# Designing a nanobody against a NifU domain protein

The target is the NIF system FeS cluster assembly NifU N-terminal domain-containing protein from Gammaproteobacteria.

Target sequence: MEYWEQKPRFEIKEDGTIVSRMGTQTNCGGIASIRVRLARTTGTGITFCATQKPDWEGGKFGALVPGSAMPSSMREAVFEGAQAAYQRLGLNEGFLFELIEALVHPSDARDSKFRLAGEQAFTRWIEQQA

Starting nanobody, numbered sequentially along its chain: DVQLVESGGGLVQAGGSLRVSCAASGRTDSLIIMGWFRQAPGKEREFVAAITWSGKNTYYADSVKGRFTISRDSAKNTVYLQMNSLKPEDTAVYYCAATNIFNNPGVVEESLYNYWGQGTQVTVSS

The predicted pose of the binder on its target:
Amino acid sequence: MEYWEQKPRFEIKEDGTIVSRMGTQTNCGGIASIRVRLARTTGTGITFCATQKPDWEGGKFGALVPGSAMPSSMREAVFEGAQAAYQRLGLNEGFLFELIEALVHPSDARDSKFRLAGEQAFTRWIEQQA
Amino acid sequence: DVQLVESGGGLVQAGGSLRVSCAASGRTDSLIIMGWFRQAPGKEREFVAAITWSGKNTYYADSVKGRFTISRDSAKNTVYLQMNSLKPEDTAVYYCAATNIFNNPGVVEESLYNYWGQGTQVTVSS
């Protein structure tokens, strides 16, 4: 879909939440879109959680779901991506990663794209903090 | 909310095997990690094993690695702990635990877990 492909891969919203998009809507590529909230916390590691009732109006393409309603393998893929970025960046600080919502397209959703979306969200957000 | 019920505890001879089960009910779709802790008399409760809700990743305490296997039956919302080569030191009350948050270094910490079962006694005779 042409409109989907023109949306930015990474976007910080006015409410401070982050949108991270991966892939294009093709027969082979798969797509993922997540909206997350990131924050610095005490301790070490990333604390991951998923929102059960996000404050949103919903979309028209695919199925927008709260983070807690994603298929568990896809939700875990998002977290794995962010965790991999944390480790690659050599961080030893504490962070919160809240998965607010995701677009889980009925035929085009892929664990691998959600993993990349999580990695991008954390990596790009960290770069903005420097 | 979320309820956890353990079963399968009992008495077993050293060197034997036992499988304990934990059935989750209620709002289980938000769970991220389920696991097992155990508490021997006079000791603090300690981490044993954990598994991600999808079943893809497992975590074990060093003291049980190679002897215990955690697994999940996604159709039944049930987590199993298969305990082989049991030793008297494994005697404890085994608690099922679950959480809707995840932190990789924190997976071994009691404080990560919001939901707890009543416990099931495992006794290993010498």
């Amino acid at each position: 879909m042409e409109y989907w492909e023109q949306k930015p891969r990474f976007e910080i919203k006015e409410d401070g939440t982050i949108v991270s998009r991966m892939g294009t809507q093709t027969n082979c590529g798969g797509i993922a879109s997540i909206r997350v909230r990131l924050a610095r916390t005490t301790g070490t590691g990333i604390t991951f959680c998923a929102t059960q009732k996000p404050d949103w109006e919903g979309g028209k393409f695919g199925a927008l779901v709260p983070g807690s309603a994603m298929p568990s393998s896809m939700r875990e893929a998002v977290f794995e991506g962010a965790q991999a970025a944390y480790q690659r960046l050599g961080l030893n600080e504490g962070f919160l990663f809240e998965l607010i919502e995701a677009l889980v397209h009925p035929s085009d959703a892929r664990d691998s794209k959600f993993r990349l979306a999580g990695e991008q969200a954390f990596t790009r957000w960290i770069e903005q903090q420097a | 909310d979320v309820q956890l019920v353990e079963s399968g505890g009992g008495l077993v001879q050293a060197g034997g095997s036992l499988r304990v089960s934990c059935a989750a009910s209620g709002r289980t779709d938000s769970l991220i990690i389920m696991g097992w802790f155990r508490q021997a008399p006079g000791k603090e409760r300690e981490f044993v094993a954990a598994i991600t809700w999808s079943g893809k990743n497992t975590y074990y305490a060093d003291s049980v690695k190679g002897r215990f296997t955690i697994s999940r039956d996604s159709a039944k919302n049930t987590v199993y702990l298969q305990m082989n080569s049991l030793k008297p030191e494994d005697t404890a009350v085994y608690y099922c635990a679950a959480t809707n948050i995840f932190n990789n270094p924190g997976v071994v910490e009691e404080s990560l877990y919001n939901y707890w079962g009543q416990g099931t006694q495992v006794t290993v005779s010498s």

All structures and effects on binding here are computed, not measured.

## CDR2 and its neighbouring loops

Problem: What do K56R in CDR2 and N100S in CDR3 do to the starting nanobody?

Solution: They are expected to help, and this variant becomes the incumbent. K56 formed a salt bridge with target D111, near the like-charged R115. Arginine keeps that arrangement, and its broad guanidinium group adds a salt bridge to E80 and a hydrogen bond to the S73 backbone. Position 100 only grazes the target either way, so R56 is the likelier cause.

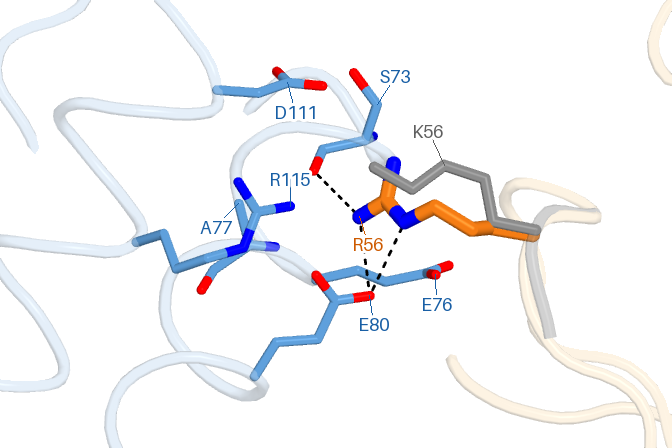
K56R beside target S73, E80, D111 and R115, with the old side chain gray, the new one orange and target residues blue. Only one of the repeated predictions is pictured each time, with dashes for its possible hydrogen bonds; some don't hold up in repeat predictions, and the text doesn't count them.

Problem: How does the incumbent respond to D29S in CDR1 with T52R, S54G and R56L in CDR2?

Solution: The set is expected to hurt badly, and no reliable pose emerges. It removes the T52 and S54 hydroxyls, which hydrogen-bonded to target E76, along with R56's charge. Any of these losses could matter.

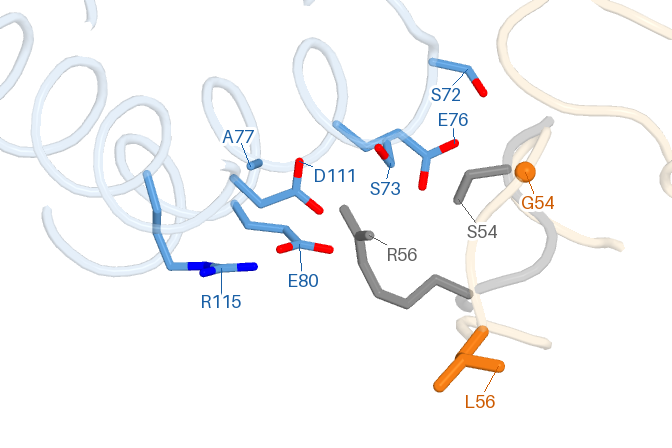
R56L and S54G, laid onto the earlier pose, near target S72, E76, E80 and D111.

Problem: What about R56L paired with S100D?

Solution: Expect this to hurt severely. Leucine cannot form salt bridges with target E80 and D111, and merely brushes S73. D100 makes little contact, though its charge may contribute, and CDR3 loses its hold on target T44 and G45.

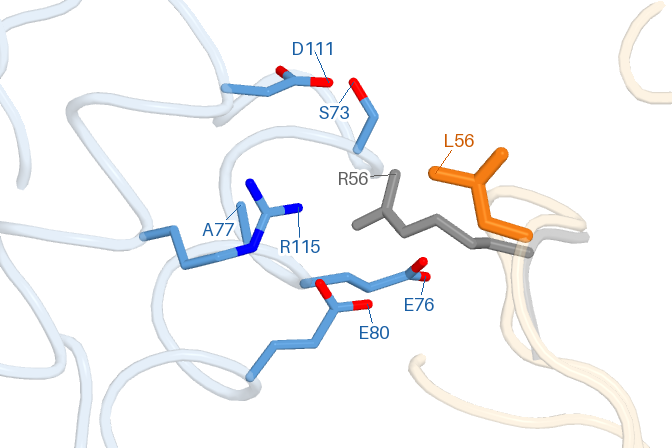
R56L near target S73, E80 and D111.

## CDR1 and CDR3

Problem: Where do D29G and the CDR3 mutation N103R lead?

Solution: They are expected to hurt. G29 keeps the backbone hydrogen bond to target R75. N103, however, hydrogen-bonded to target T47 and the backbone of T44 and I46, and arginine loses those bonds, while binder P105 slips off the adjoining loop. A short amide probably fits here better.

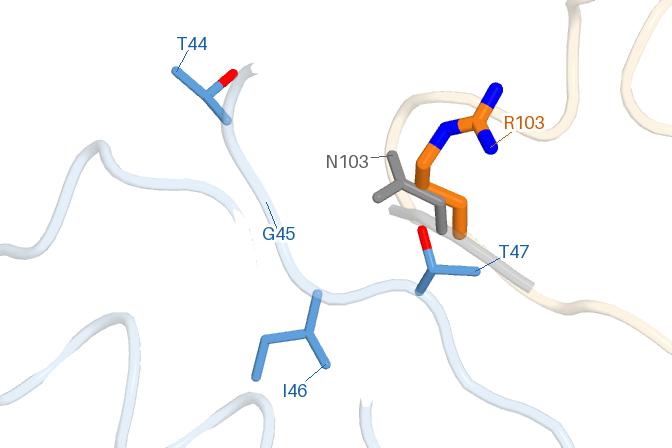
N103R beside target T44, G45, I46 and T47.

Problem: What happens with I32L in CDR1 and N104L in CDR3?

Solution: The leucines are expected to help, giving a new incumbent. I32 rested on target F79, and L32 also lies against R75. N104 hardly reached target Q83, whereas L104 packs against it. Either may improve the fit along this helix.

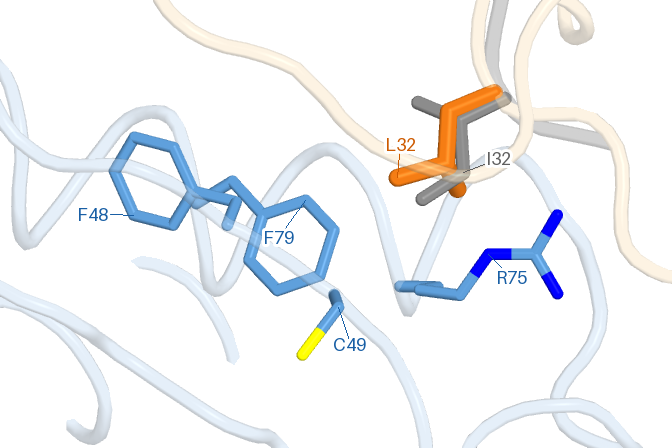
I32L near target F48, R75 and F79.

Problem: How do G106R and N114K, both in CDR3, fare?

Solution: They are expected to hurt greatly. Neither position steadily touches the target, before or after. Yet binder L31 loses its bond to target R75, and N103 its bonds to T44 and T47, while F102 gains contact with E76 and F79. An indirect shift of the loop is plausible.

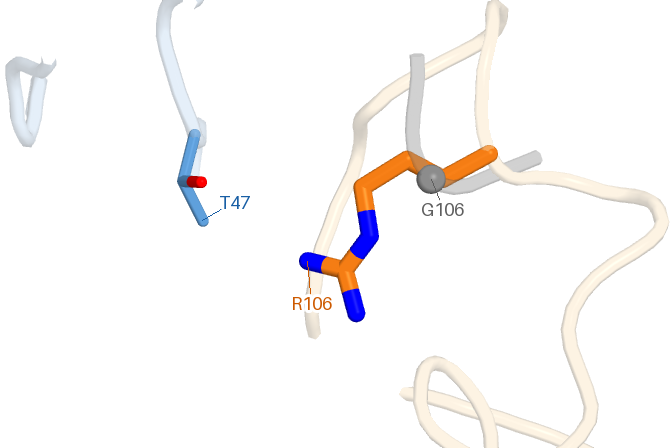
G106R with target T47.

Problem: And if G106R comes with T99S, V108T and E109R instead?

Solution: This combination is expected to help and becomes the incumbent. None of these CDR3 positions makes lasting target contact, so contacts do not explain the gain. R106 is evidently tolerated in this company, which casts suspicion on N114K in the previous variant.

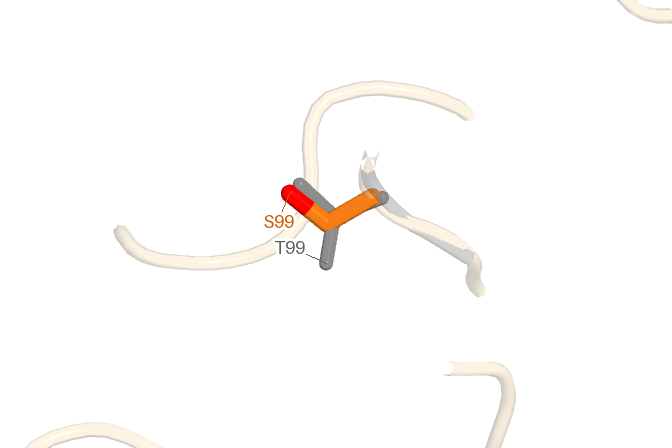
T99S, with no target residue close enough to draw.

## Position 56 and the CDR3 tip

Problem: What follows from D29N, R56H, F102R and L104Y together?

Solution: They are expected to hurt heavily, leaving no trustworthy pose. Histidine is shorter than R56 and mostly neutral, a poor substitute beside target E80 and D111. The variant also replaces F102, which lay against target F48, and L104, so the blame cannot be assigned.

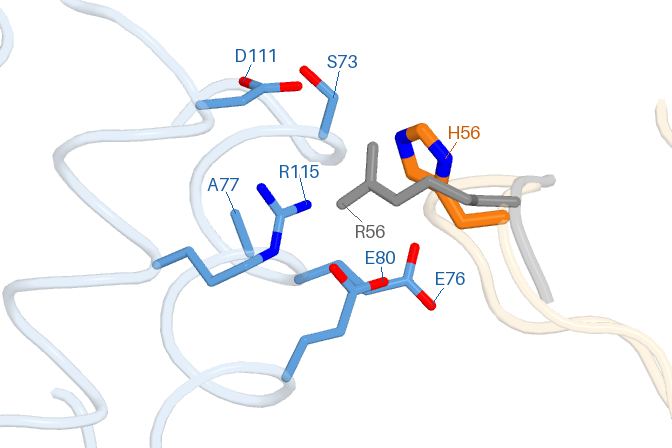
R56H, laid onto the earlier pose, near target S73, E80 and D111.

Problem: What is the effect of R56T with N103R?

Solution: The pair is expected to hurt badly, and its placement is uncertain. Threonine lacks the reach and charge for R56's salt bridges, and arginine at 103 has already failed to reproduce asparagine's hydrogen bonds.

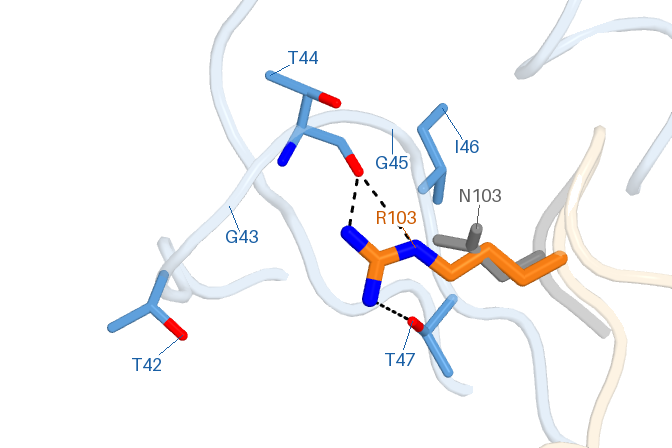
N103R near target T44, I46 and T47.

Problem: How do R56N and N103T compare with the incumbent?

Solution: They too are expected to hurt sharply. N56 only skims target S73 and E76, forming no salt bridge. T103 still hydrogen-bonds to target T47 but misses the T44 and I46 backbone. Polarity alone seems insufficient at these positions.

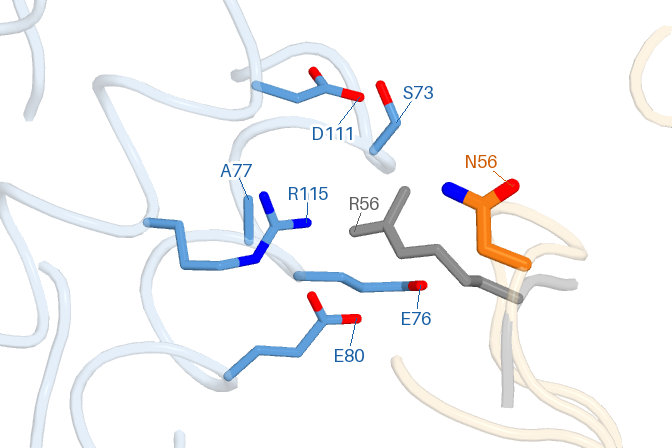
R56N near target S73, E76, E80 and D111.

## Around positions 57 and 105

Problem: What does moving the CDR3 proline, through L104P and P105A, do?

Solution: The move is expected to hurt. P104 contacts target F48 and Q83, but the smaller A105 gives up proline's packing against T44 and G45. Binder N103 gains packing yet loses its bond to the I46 backbone, perhaps because the relocated proline reshapes the loop.

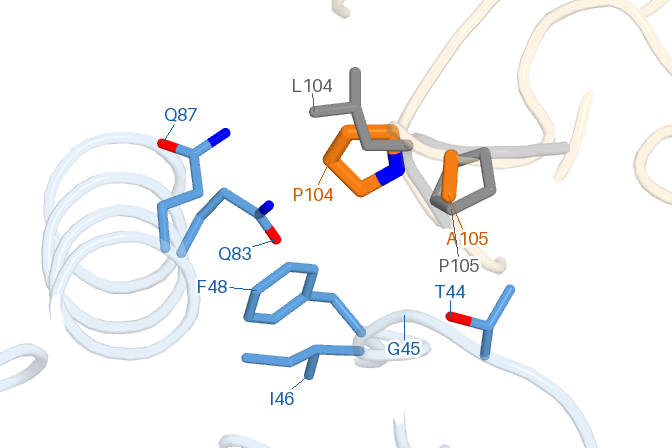
L104P and P105A among target T44, G45, F48 and Q83.

Problem: What comes of N57H in CDR2 with P105Y?

Solution: Predicted binding is about unchanged, so the incumbent stays. Histidine preserves N57's hydrogen bond to target E80. Tyrosine leaves target T44 but keeps G45, leans on Y86 and hydrogen-bonds to Q83, apparently an even trade.

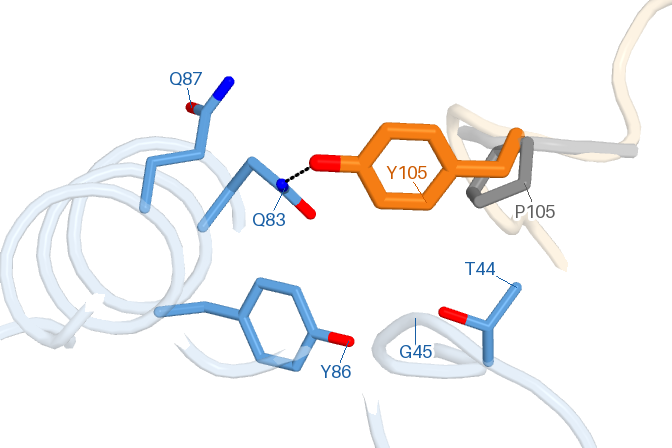
P105Y near target G45, Q83 and Y86.

Problem: How do L31F in CDR1 and N57T perform?

Solution: They are expected neither to help nor to hurt, and are not kept. Position 31 bonds to target R75 through its backbone, which phenylalanine preserves. T57 loses the E80 hydrogen bond, suggesting that it is dispensable or offset by binder L32's new contact with target F48.

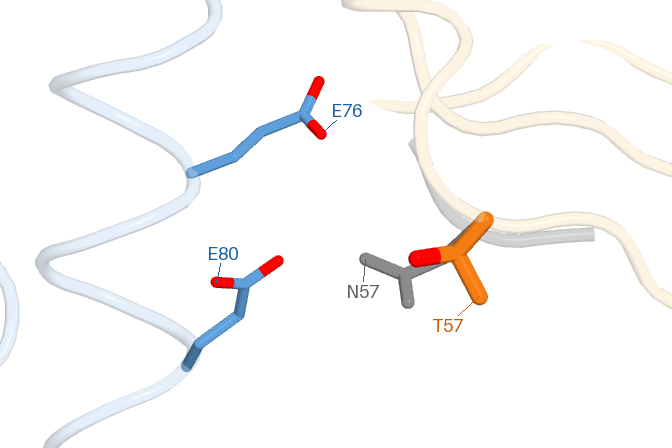
N57T near target E76 and E80.

## Facing the target's strand

Problem: What results from R27H, N57K, N103W and P105N?

Solution: The group is expected to hurt a great deal. W103 sits against target T47 and hydrogen-bonds to it, but lacks asparagine's bonds to the target backbone. N105 leaves T44 and G45, and K57 scarcely reaches E80 despite its opposite charge. Position 27 had little contact to lose.

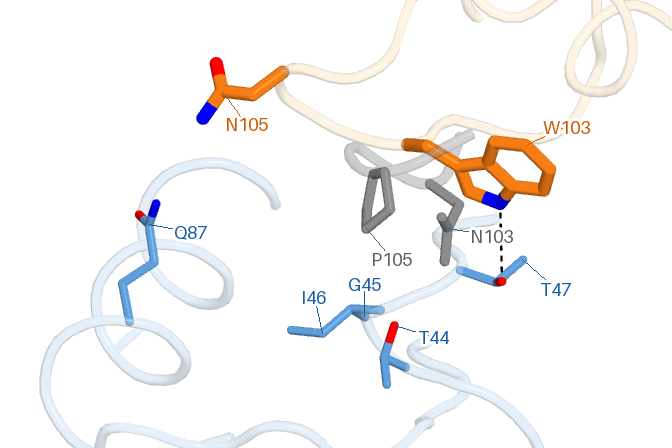
N103W and P105N near target T44, G45, T47 and Q87.

Problem: What do D29N and F102D do?

Solution: Expect them to hurt severely, with no dependable pose. F102 paired backbone to backbone with target F48 and also packed against it. Aspartate puts a charge by that greasy ring, a plausible cause, though D29N is not tested alone.

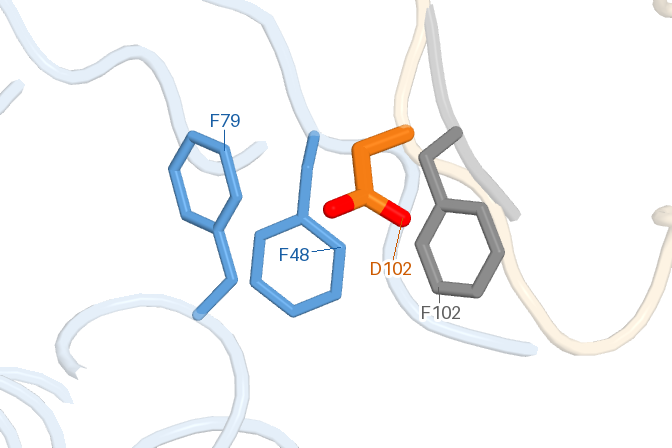
F102D, laid onto the earlier pose, near target F48 and F79.

Problem: How does a variant with D29H, S30A, N103Y and L104T fare?

Solution: It is expected to hurt greatly. H29 and A30 keep their contacts with target R75 and Q52, pointing suspicion at CDR3. Y103 spreads over target T44 through T47 but hydrogen-bonds only to T44. T104 leaves Q83, and binder I101 and P105 lose their packing, perhaps displaced by the bulky ring.

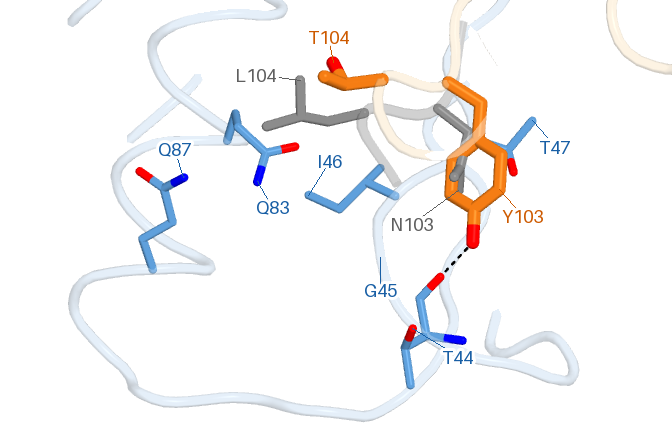
N103Y and L104T near target T44, I46, T47 and Q83.

Problem: What about L31Q with F102I?

Solution: These are expected to hurt. I102 retains the backbone pairing with target F48 but loses the packing, suggesting that the aromatic ring matters. The backbone bonds from binder positions 29 and 31 to target R75 also disappear, so either mutation could be responsible.

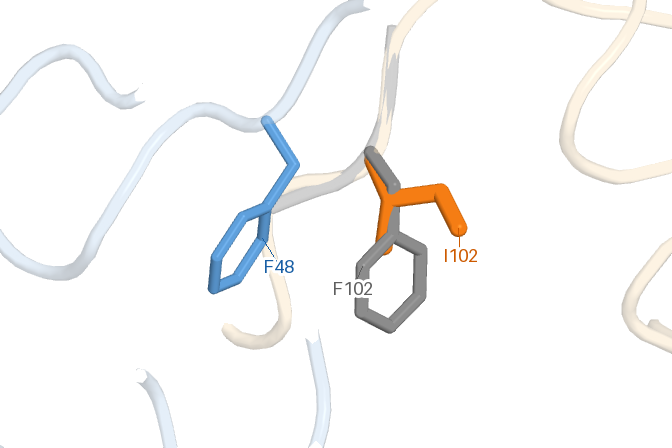
F102I beside target F48.

## What this target wants

The best design carries I32L, K56R, T99S, N100S, N104L, G106R, V108T and E109R. It is predicted to bind far better than the start, with a confidently modelled interface.

Final sequence: DVQLVESGGGLVQAGGSLRVSCAASGRTDSLLIMGWFRQAPGKEREFVAAITWSGRNTYYADSVKGRFTISRDSAKNTVYLQMNSLKPEDTAVYYCAASSIFNLPRVTRESLYNYWGQGTQVTVSS

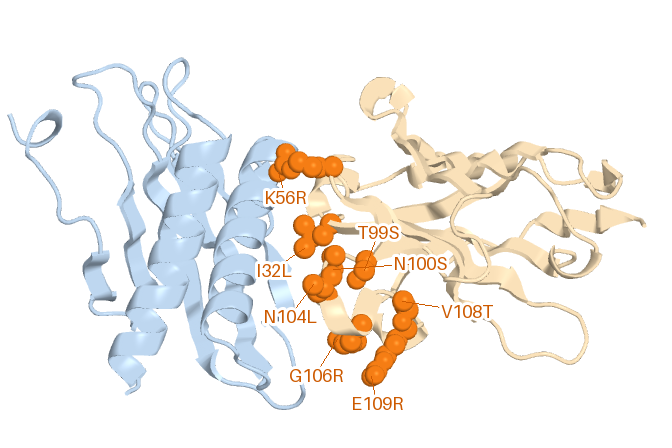
The final complex, with the target pale blue, the binder pale orange and side chains that differ from the start as orange spheres.

The predictions favor a long, positive arginine at binder position 56, reaching target E80 and D111, with small hydroxyl side chains at 52 and 54 for target E76. In CDR3 they favor aromatic F102 against target F48 and the compact amide of N103 along T44, I46 and T47. Leucines at 32 and 104 suit the helix bearing target R75, F79 and Q83, while the CDR1 backbone holds R75. Position 57 appears more forgiving, and 105 works with proline or tyrosine.

The predictions argue against shorter, neutral residues at 56, charge or loss of the ring at 102, and replacing N103, especially with something bulky. Because mutations came in groups, these preferences are inferences, and even CDR3 positions away from the target can shift predicted binding.